# Mutating a nanobody against a PspA-associated domain-containing protein

The target was a PspA-associated domain-containing protein from Bacillota.

Target sequence, possibly a single domain: MIIRVLTEGQYRLDGNALAELDAMDDSLLDAVGAGDEQQFAERLRQVVELVQTRGKRIPDDELVESDLVIPAPDTTLEEARELFAGYPRNLR

Starting nanobody, numbered sequentially rather than by an antibody scheme: EVQLVESGGGLVQPGGSLTLSCAASGSTYIFVLMAWYRQAPGKKRELVAEIEINGETKYMDSVKGRFTISRDNAKNSVYLQMNSLRAEDTAVYYCAAWGLRRRGGDFRHWGQGTLVTVSS

Folding the sequences together gives this model.
Amino acid sequence: MIIRVLTEGQYRLDGNALAELDAMDDSLLDAVGAGDEQQFAERLRQVVELVQTRGKRIPDDELVESDLVIPAPDTTLEEARELFAGYPRNLR
Amino acid sequence: EVQLVESGGGLVQPGGSLTLSCAASGSTYIFVLMAWYRQAPGKKRELVAEIEINGETKYMDSVKGRFTISRDNAKNSVYLQMNSLRAEDTAVYYCAAWGLRRRGGDFRHWGQGTLVTVSS
Repeated sequence: MIIRVLTEGQYRLDGNALAELDAMDDSLLDAVGAGDEQQFAERLRQVVELVQTRGKRIPDDELVESDLVIPAPDTTLEEARELFAGYPRNLR
Repeated sequence: EVQLVESGGGLVQPGGSLTLSCAASGSTYIFVLMAWYRQAPGKKRELVAEIEINGETKYMDSVKGRFTISRDNAKNSVYLQMNSLRAEDTAVYYCAAWGLRRRGGDFRHWGQGTLVTVSS
């Protein structure tokens, strides 16, 4: 499975690491719902670290289809609320 | 329910140009990644170009320098400017857009396609 970390690149990730990613994604959504910016930032950092350490980096010069997309590591809670598909947004 | 609607396809001579557009309806969020794919008769669908929410782009080798992908976040739209068209660019072109991963939900959306024919 190809995971894209926005601004960072694409990684091939499989097996147990994908299951761990699913669990951490739930924690990210919980942090967004709670409005806890510090918790959101920490959990996002952990998600990105999981993908970058457990995944195999795909060279940047390859055009490869992404299966999943994760926010950039420096994404703020406010930015995340605009980006998560399951949340209503204040579109302008 | 999000719907992506492509437009701008048609018949064009080799060396000609077309601009494809893709607009989202039913969405209240900005897509983090948008892309154009194409599928020629009897061939597998292939990724042509992609653009991230921050404007970063990638292209397949055969279209570099000829095609330009762009997006308008305010309109939640993506475009493909195709110049110097060749017969091998003949295909149905599909728009795709990604939301962020969500609990148990589908995060990628597809359009119905628009046909581009390059023929003398």

Every structure and every effect on binding described here was computed rather than measured.

## Step 1

Ile30Gly+Glu56Ile+Gly99Ser+Arg102Gly was predicted to render the binder more potent, and the result became the working design. In CDR1, Gly30 exchanged the isoleucine's packing against target Arg89 and Leu91 for a backbone hydrogen bond with target Glu82. In CDR2, Ile56 found a new contact with target Thr7. In CDR3, Ser99 and Gly102 only grazed target Ala85, which Arg102 had held, while Leu100 gained a backbone bond to target Leu83. Smaller residues may have let the main chains approach, although no mutation was tested alone.

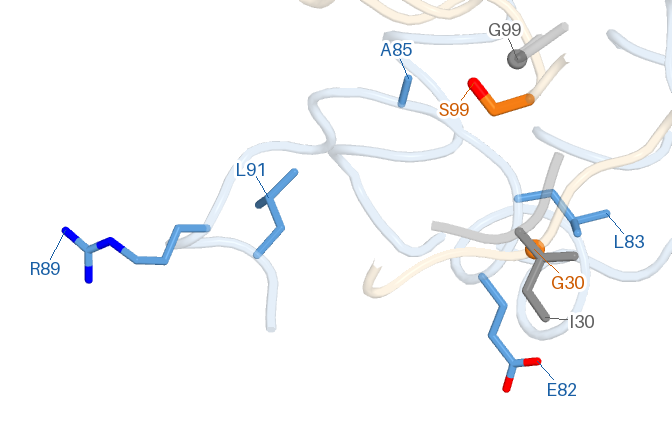
Ile30Gly and Gly99Ser near target Glu82, Leu83 and Ala85, with old side chains gray, new ones orange and target residues blue. Only one of the repeated predictions is pictured each time, with dashes for its possible hydrogen bonds; the text counts only contacts that most of the models share.

## Step 2

According to the prediction, Tyr29Phe+Gly30Ser+Lys58Asn+Phe107Asn made the nanobody bind far worse, so it was discarded. Binder Lys58 had hydrogen-bonded to target Gln10 and lain against Asp60 and Leu63, a reach the shorter asparagine apparently lacked. In CDR1, Phe29 kept target Ala85 but lost Leu83, and Ser30 preserved the backbone bond. Binder position 107 made only marginal contact with either side chain.

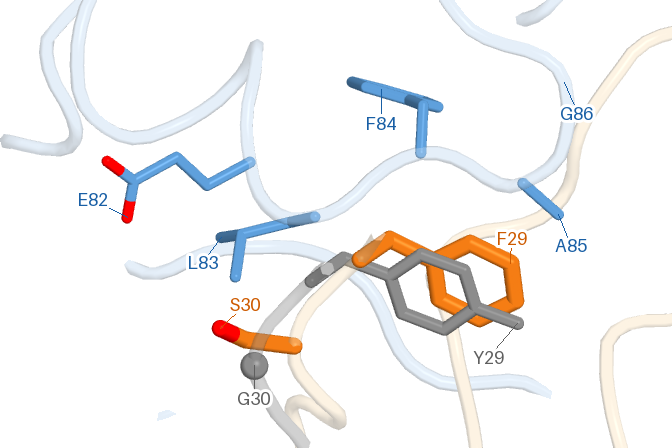
Tyr29Phe and Gly30Ser beside target residues Glu82 to Gly86.

## Step 3

When Ile56Tyr+Lys58Asn+Ser99Pro was introduced, the predicted verdict for binding was severe impairment, and the working design stood. The variant could not be placed reliably on the target, leaving its contacts unknown. The CDR2 mutations replaced residues that had engaged target Thr7, Gln10, Asp60 and Leu63, and proline may also have restricted the CDR3 backbone.

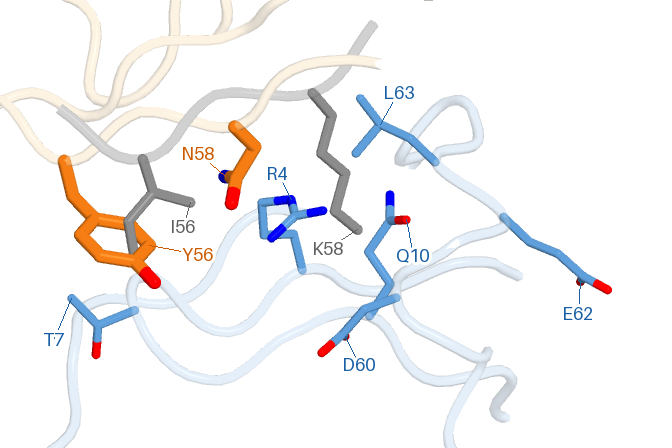
Lys58Asn and Ile56Tyr with target Thr7, Gln10, Asp60 and Leu63.

## Step 4

What Glu52Val+Ser99Ile+Arg103Lys did to predicted binding was weaken it greatly, and it was rejected. No dependable complex emerged. Binder Glu52 had formed a salt bridge with target Arg4, which valine cannot do. Binder Arg103 had paired with target Asp30 and bonded to the backbone of Asp26; lysine retains the charge but perhaps could not reproduce that geometry.

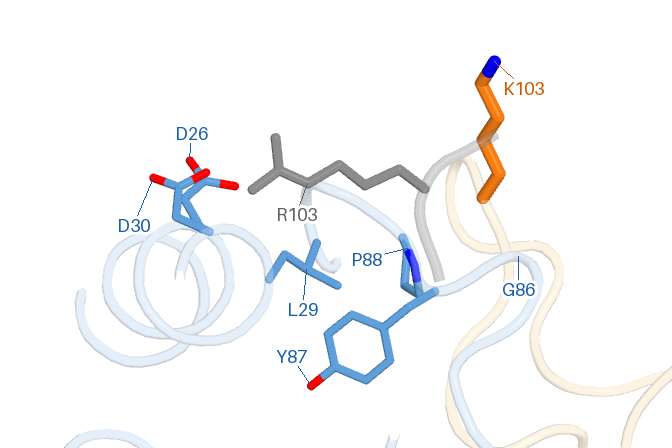
Arg103Lys with target Asp26, Leu29 and Asp30.

## Step 5

Gly104Asp+Asp106Glu+Phe107Tyr rendered the binder more potent in the prediction and was carried forward. Within CDR3, Tyr107 settled against target Leu68, whereas the phenylalanine had only skimmed the surface. Binder Asp104 came lightly against target Ala85 to Tyr87, and binder Glu106 remained peripheral. Elsewhere, binder Leu33 and Trp98 picked up target Val69, and the tryptophan bonded to the backbone of target Ser66, suggesting a better-seated loop.

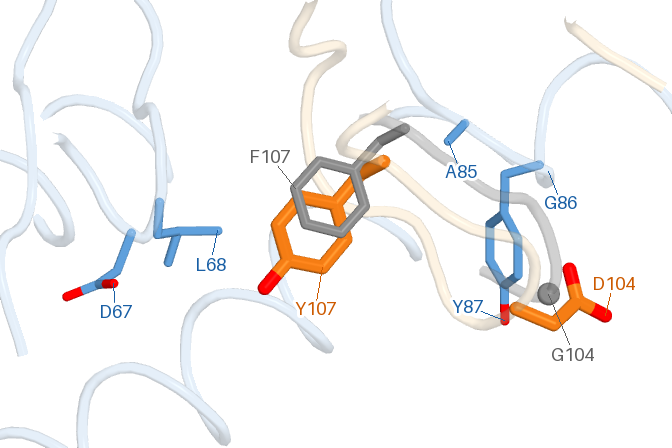
Phe107Tyr and Gly104Asp with target Leu68, Ala85, Gly86 and Tyr87.

## Step 6

As modelled, Glu50Tyr+Arg101Lys+Arg103Trp made the nanobody bind far worse, and it was not kept. Binder Glu50 had paired with target Arg4, while the CDR3 arginines had engaged Asp22, Asp25, Asp26 and Asp30 on an acidic target helix. These salt bridges vanished and the binder shifted, putting its Lys101 against target Tyr87 and its Trp103 against target Pro71 and Phe84. The new packing seemingly could not repay the lost charge pairing.

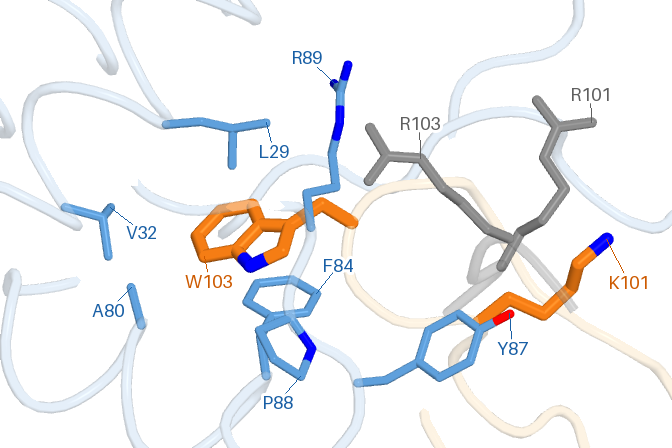
Arg103Trp and Arg101Lys near target Leu29, Phe84 and Tyr87, with the old binder superimposed on the new pose.

## Step 7

With Tyr29Thr+Gly102Leu+Glu106Thr, the computed verdict was a large impairment, so the working design was retained. In CDR3, Leu102 reached target Leu28, and Thr106 met target Leu68 and Val69. However, binder Thr29 lacked the tyrosine's contact with target Leu83, binder Ile53 also left that residue, and Gly30 lost its bond to target Glu82. Loosening around CDR1 may have outweighed the gains.

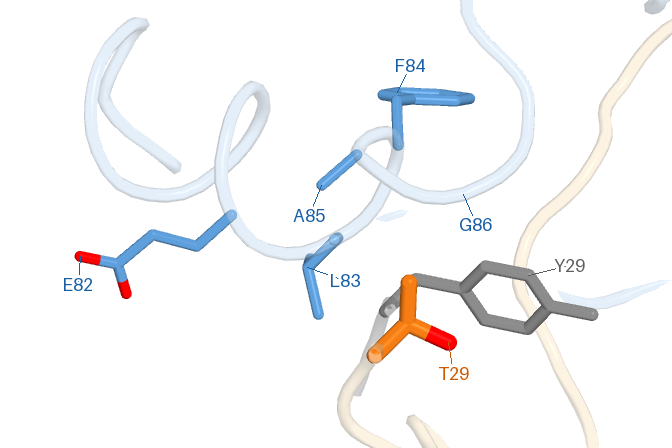
Tyr29Thr beside target Glu82, Leu83 and Ala85.

## Step 8

The expected effect of Asn54Val+Arg103Ile+Tyr107Phe was to weaken binding, and it was set aside. Binder Ile103 rested on target Asp25 but, being uncharged, could not replace the arginine's salt bridges to target Asp26 and Asp30. Binder Phe107 let go of target Leu68, hinting that the tyrosine hydroxyl helped position the ring. In CDR2, position 54 stayed at the fringe of target Thr7.

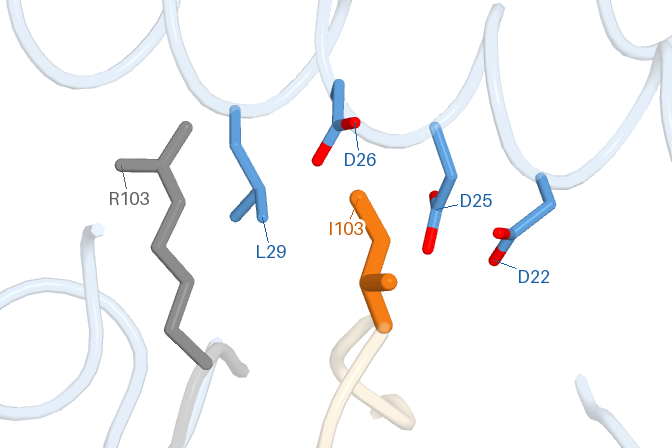
Arg103Ile near target Asp22, Asp25, Asp26 and Leu29, with the old binder overlaid on the new pose.

## Step 9

Gly30Ser+Lys58Ser+Glu106Asn+Tyr107Asn was predicted to render the binder far less potent and was dropped. Binder Ser58 lost the lysine's hydrogen bonds to target Gln10 and the backbone of Asp60 and Glu62, while binder Asn107 no longer reached target Leu68. Contacts at binder positions 30 and 106 were unchanged, so shortening the long side chains was the likelier cause.

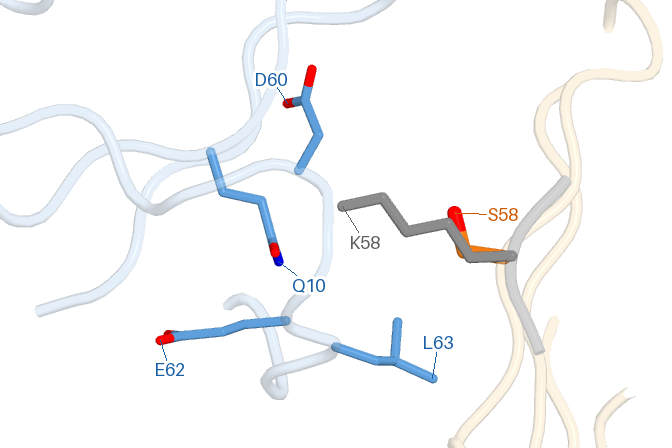
Lys58Ser with target Gln10, Asp60, Glu62 and Leu63.

## Step 10

By the computed assessment, Gly30Lys+Phe31Asn+Leu100Ile made the nanobody bind far worse, and it was rejected. The contacts explained this poorly: binder Ile100 kept all the leucine's partners, and binder Lys30 even added a salt bridge to target Glu82. Binder Leu33 and Ile53 did slip off target Val69 and Leu83, respectively, perhaps because Phe31, itself hardly touching the target, had supported the binder's loops.

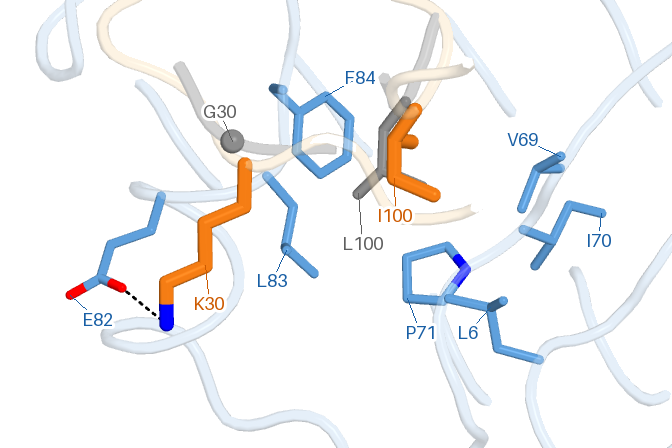
Leu100Ile and Gly30Lys with target Val69, Pro71, Glu82, Leu83 and Phe84.

## Step 11

Once Gly30Ala+Ser99Gly+Asp104Gly was introduced, the predicted verdict was severe impairment, and nothing was carried forward. Binder Ala30 kept the backbone bond, but Gly99 gave up the serine's packing on target Ala85, and Gly104 lost even light contact. Binder Leu33, Ile53 and Ile56 also lost packing. Returning these glycines to CDR3 may have made the loop too flexible.

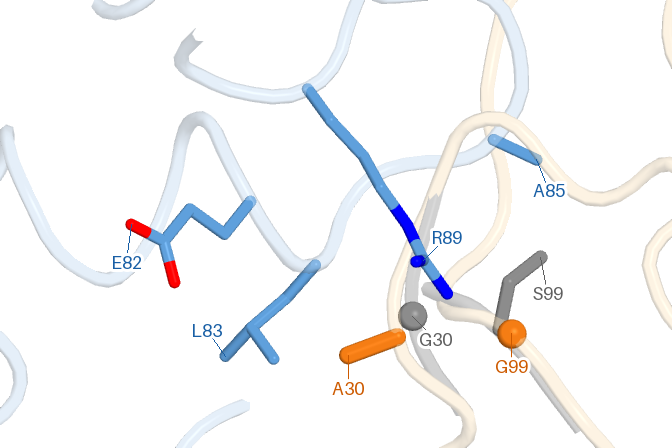
Gly30Ala and Ser99Gly with target Glu82, Leu83 and Ala85.

## Step 12

What Gly30Arg+Ser99Ala+Tyr107Phe did to modelled binding was weaken it, leaving the working design in place. Binder Arg30 added a salt bridge to target Glu82, and binder Ala99 still lay against target Ala85. As in step 8, though, binder Phe107 lost target Leu68. Packing by binder Leu33 and Ile53 also diminished, and the added charge pair apparently did not compensate.

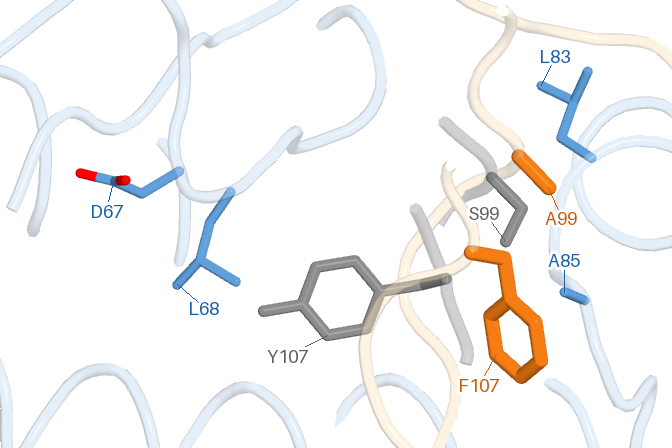
Tyr107Phe and Ser99Ala with target Asp67, Leu68, Leu83 and Ala85.

## Step 13

Glu50Ile+Glu52Asp+Arg101Ile+Gly102Glu was computed to render the binder far less potent and was discarded. With no credible arrangement of the complex, only the old contacts offered clues. The CDR2 glutamates that had paired with target Arg4 were made nonpolar or shortened. CDR3 lost the arginine serving target Asp22 and Asp25 and acquired a negative charge that the acidic helix might repel.

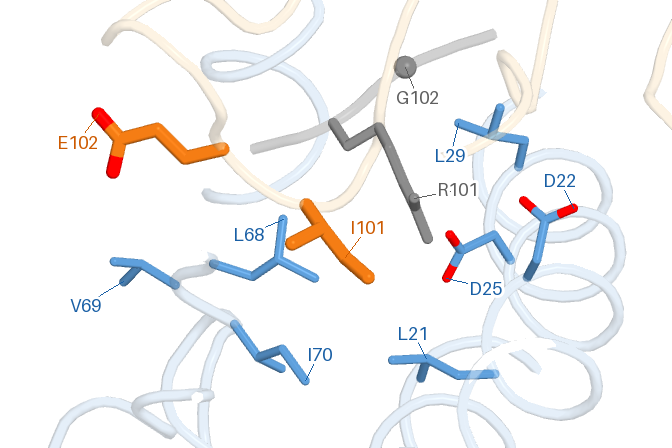
Arg101Ile and Gly102Glu with target Asp22, Asp25, Leu29 and Leu68.

## Step 14

In the prediction, Thr28Ile+Gly30Arg+Gly102Arg made the nanobody bind far worse, so it was not adopted. Binder Ile28 made no lasting contact, and Arg30 traded the backbone bond with target Glu82 for a salt bridge. Binder Arg102 leaned on target Tyr87, while its neighbours Leu100 and Arg101 lost their bonds to target Ala85 and Asp25, respectively. Bulk at the former glycines plausibly disturbed the close fit.

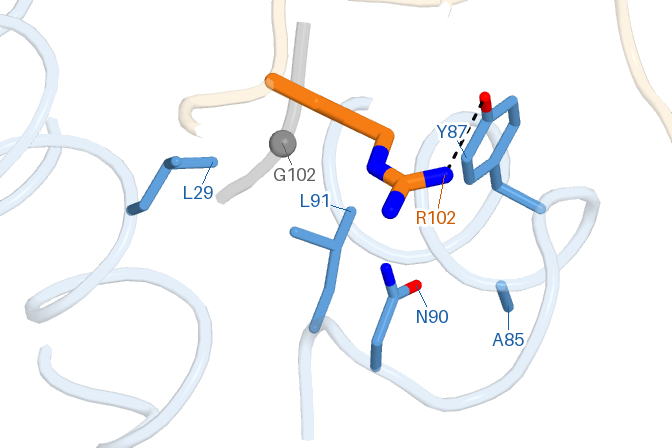
Gly102Arg with target Leu29, Ala85 and Tyr87.

## Step 15

When Glu50Lys+Tyr59Arg+Trp98Phe+Asp104Pro was introduced, the predicted verdict was a steep loss of binding, and the working design stood. The variant's placement was too uncertain to interpret. Binder Lys50 put a positive charge where glutamate had paired with target Arg4, and binder Phe98 lacked a side-chain donor for the backbone of target Ser66. Either could have hurt, as could the mutations at the more peripheral positions 59 and 104.

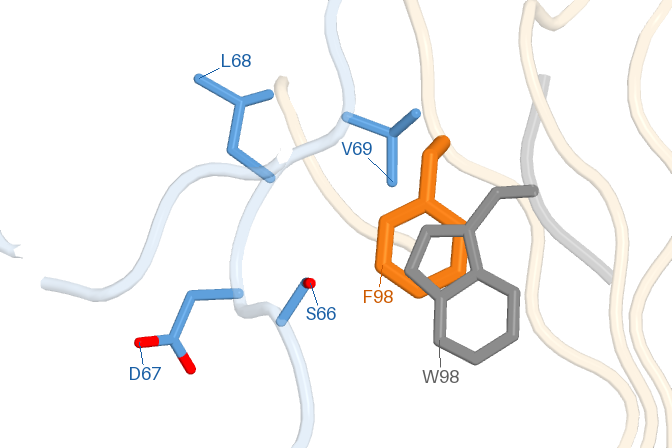
Trp98Phe beside target residues Ser66 to Val69.

## Step 16

The predicted effect of Thr28Ile+Thr57Ile+Leu100Tyr was to strengthen binding, and the variant became the working design. Binder Tyr100 kept the leucine's backbone bonds and its packing against target Val69, Ile70, Pro71, Leu83 and Phe84, while extending to Leu6 and Ala80. Binder Ile28 only brushed the target, and Ile57 had no steady partner. Fuller occupation of this hydrophobic pocket was therefore the likeliest explanation, though the tyrosine was not tested alone.

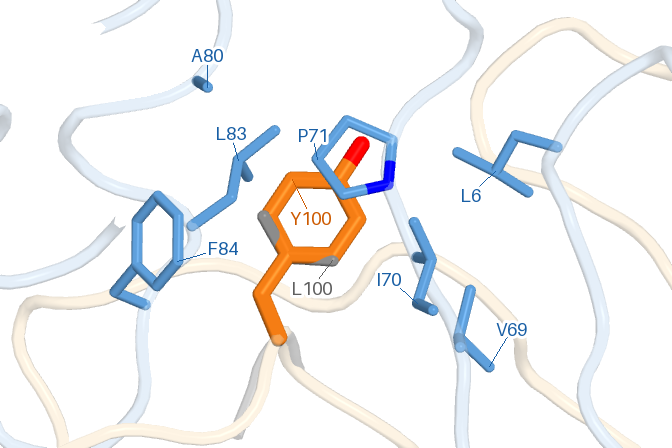
Leu100Tyr among target Leu6, Val69, Ile70, Pro71, Ala80, Leu83 and Phe84.

## Step 17

Tyr29Phe+Asn54Gly+Tyr107Asn was predicted to render the binder far less potent and was rejected. Binder Phe29 lost target Phe84, binder Asn107 scarcely reached target Leu68, and binder Gly54 gave up a faint contact with target Thr7. Binder Tyr100 also withdrew from target Ala80, and Ile53 from target Leu83, suggesting that the loosening spread beyond the mutated sites.

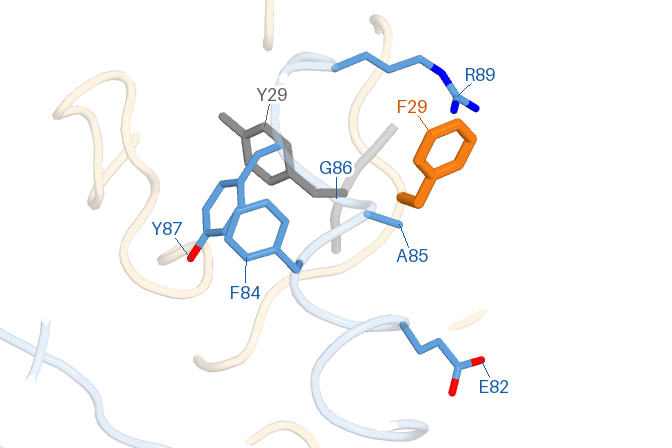
Tyr29Phe with target Phe84, Ala85 and Gly86.

## What the predictions favored

The best design came from step 16 and retained the mutations of steps 1 and 5. It was predicted to bind far better than the starting nanobody, with a confidently modelled interface.

Final sequence: EVQLVESGGGLVQPGGSLTLSCAASGSIYGFVLMAWYRQAPGKKRELVAEIEINGIIKYMDSVKGRFTISRDNAKNSVYLQMNSLRAEDTAVYYCAAWSYRGRDGEYRHWGQGTLVTVSS

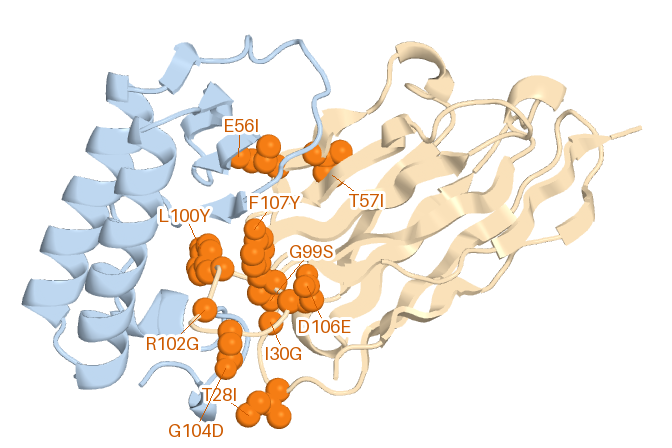
The final complex, with the target pale blue, the binder pale orange and side chains that differ from the start as orange spheres.

The predictions favored a hydrophobic centre surrounded by complementary charges. At binder position 100, tyrosine filled the pocket around target Val69, Leu83 and Phe84 while its backbone bonded to the target's. Binder Val32, Leu33, Ile53 and Trp98 added nonpolar packing nearby. Tyrosines were also favored at binder position 29, against target Phe84 to Gly86, and at 107, against target Leu68.

Around that centre, the preferred binder offered glutamates at 50 and 52 to target Arg4, arginines at 101 and 103 to the acidic helix, and a long lysine at 58 to the target loop around Asp60. Glycines at binder positions 30 and 102 appeared to allow close backbone pairing.

Because mutations always came in groups, each preference remained an inference. The predictions argued against removing or reversing those charges, shortening the binder's Lys58 or Tyr107, enlarging its Gly30 or Gly102, and placing proline at 99 or 104. Even a new salt bridge or packing contact was not favored when established contacts were lost along with it.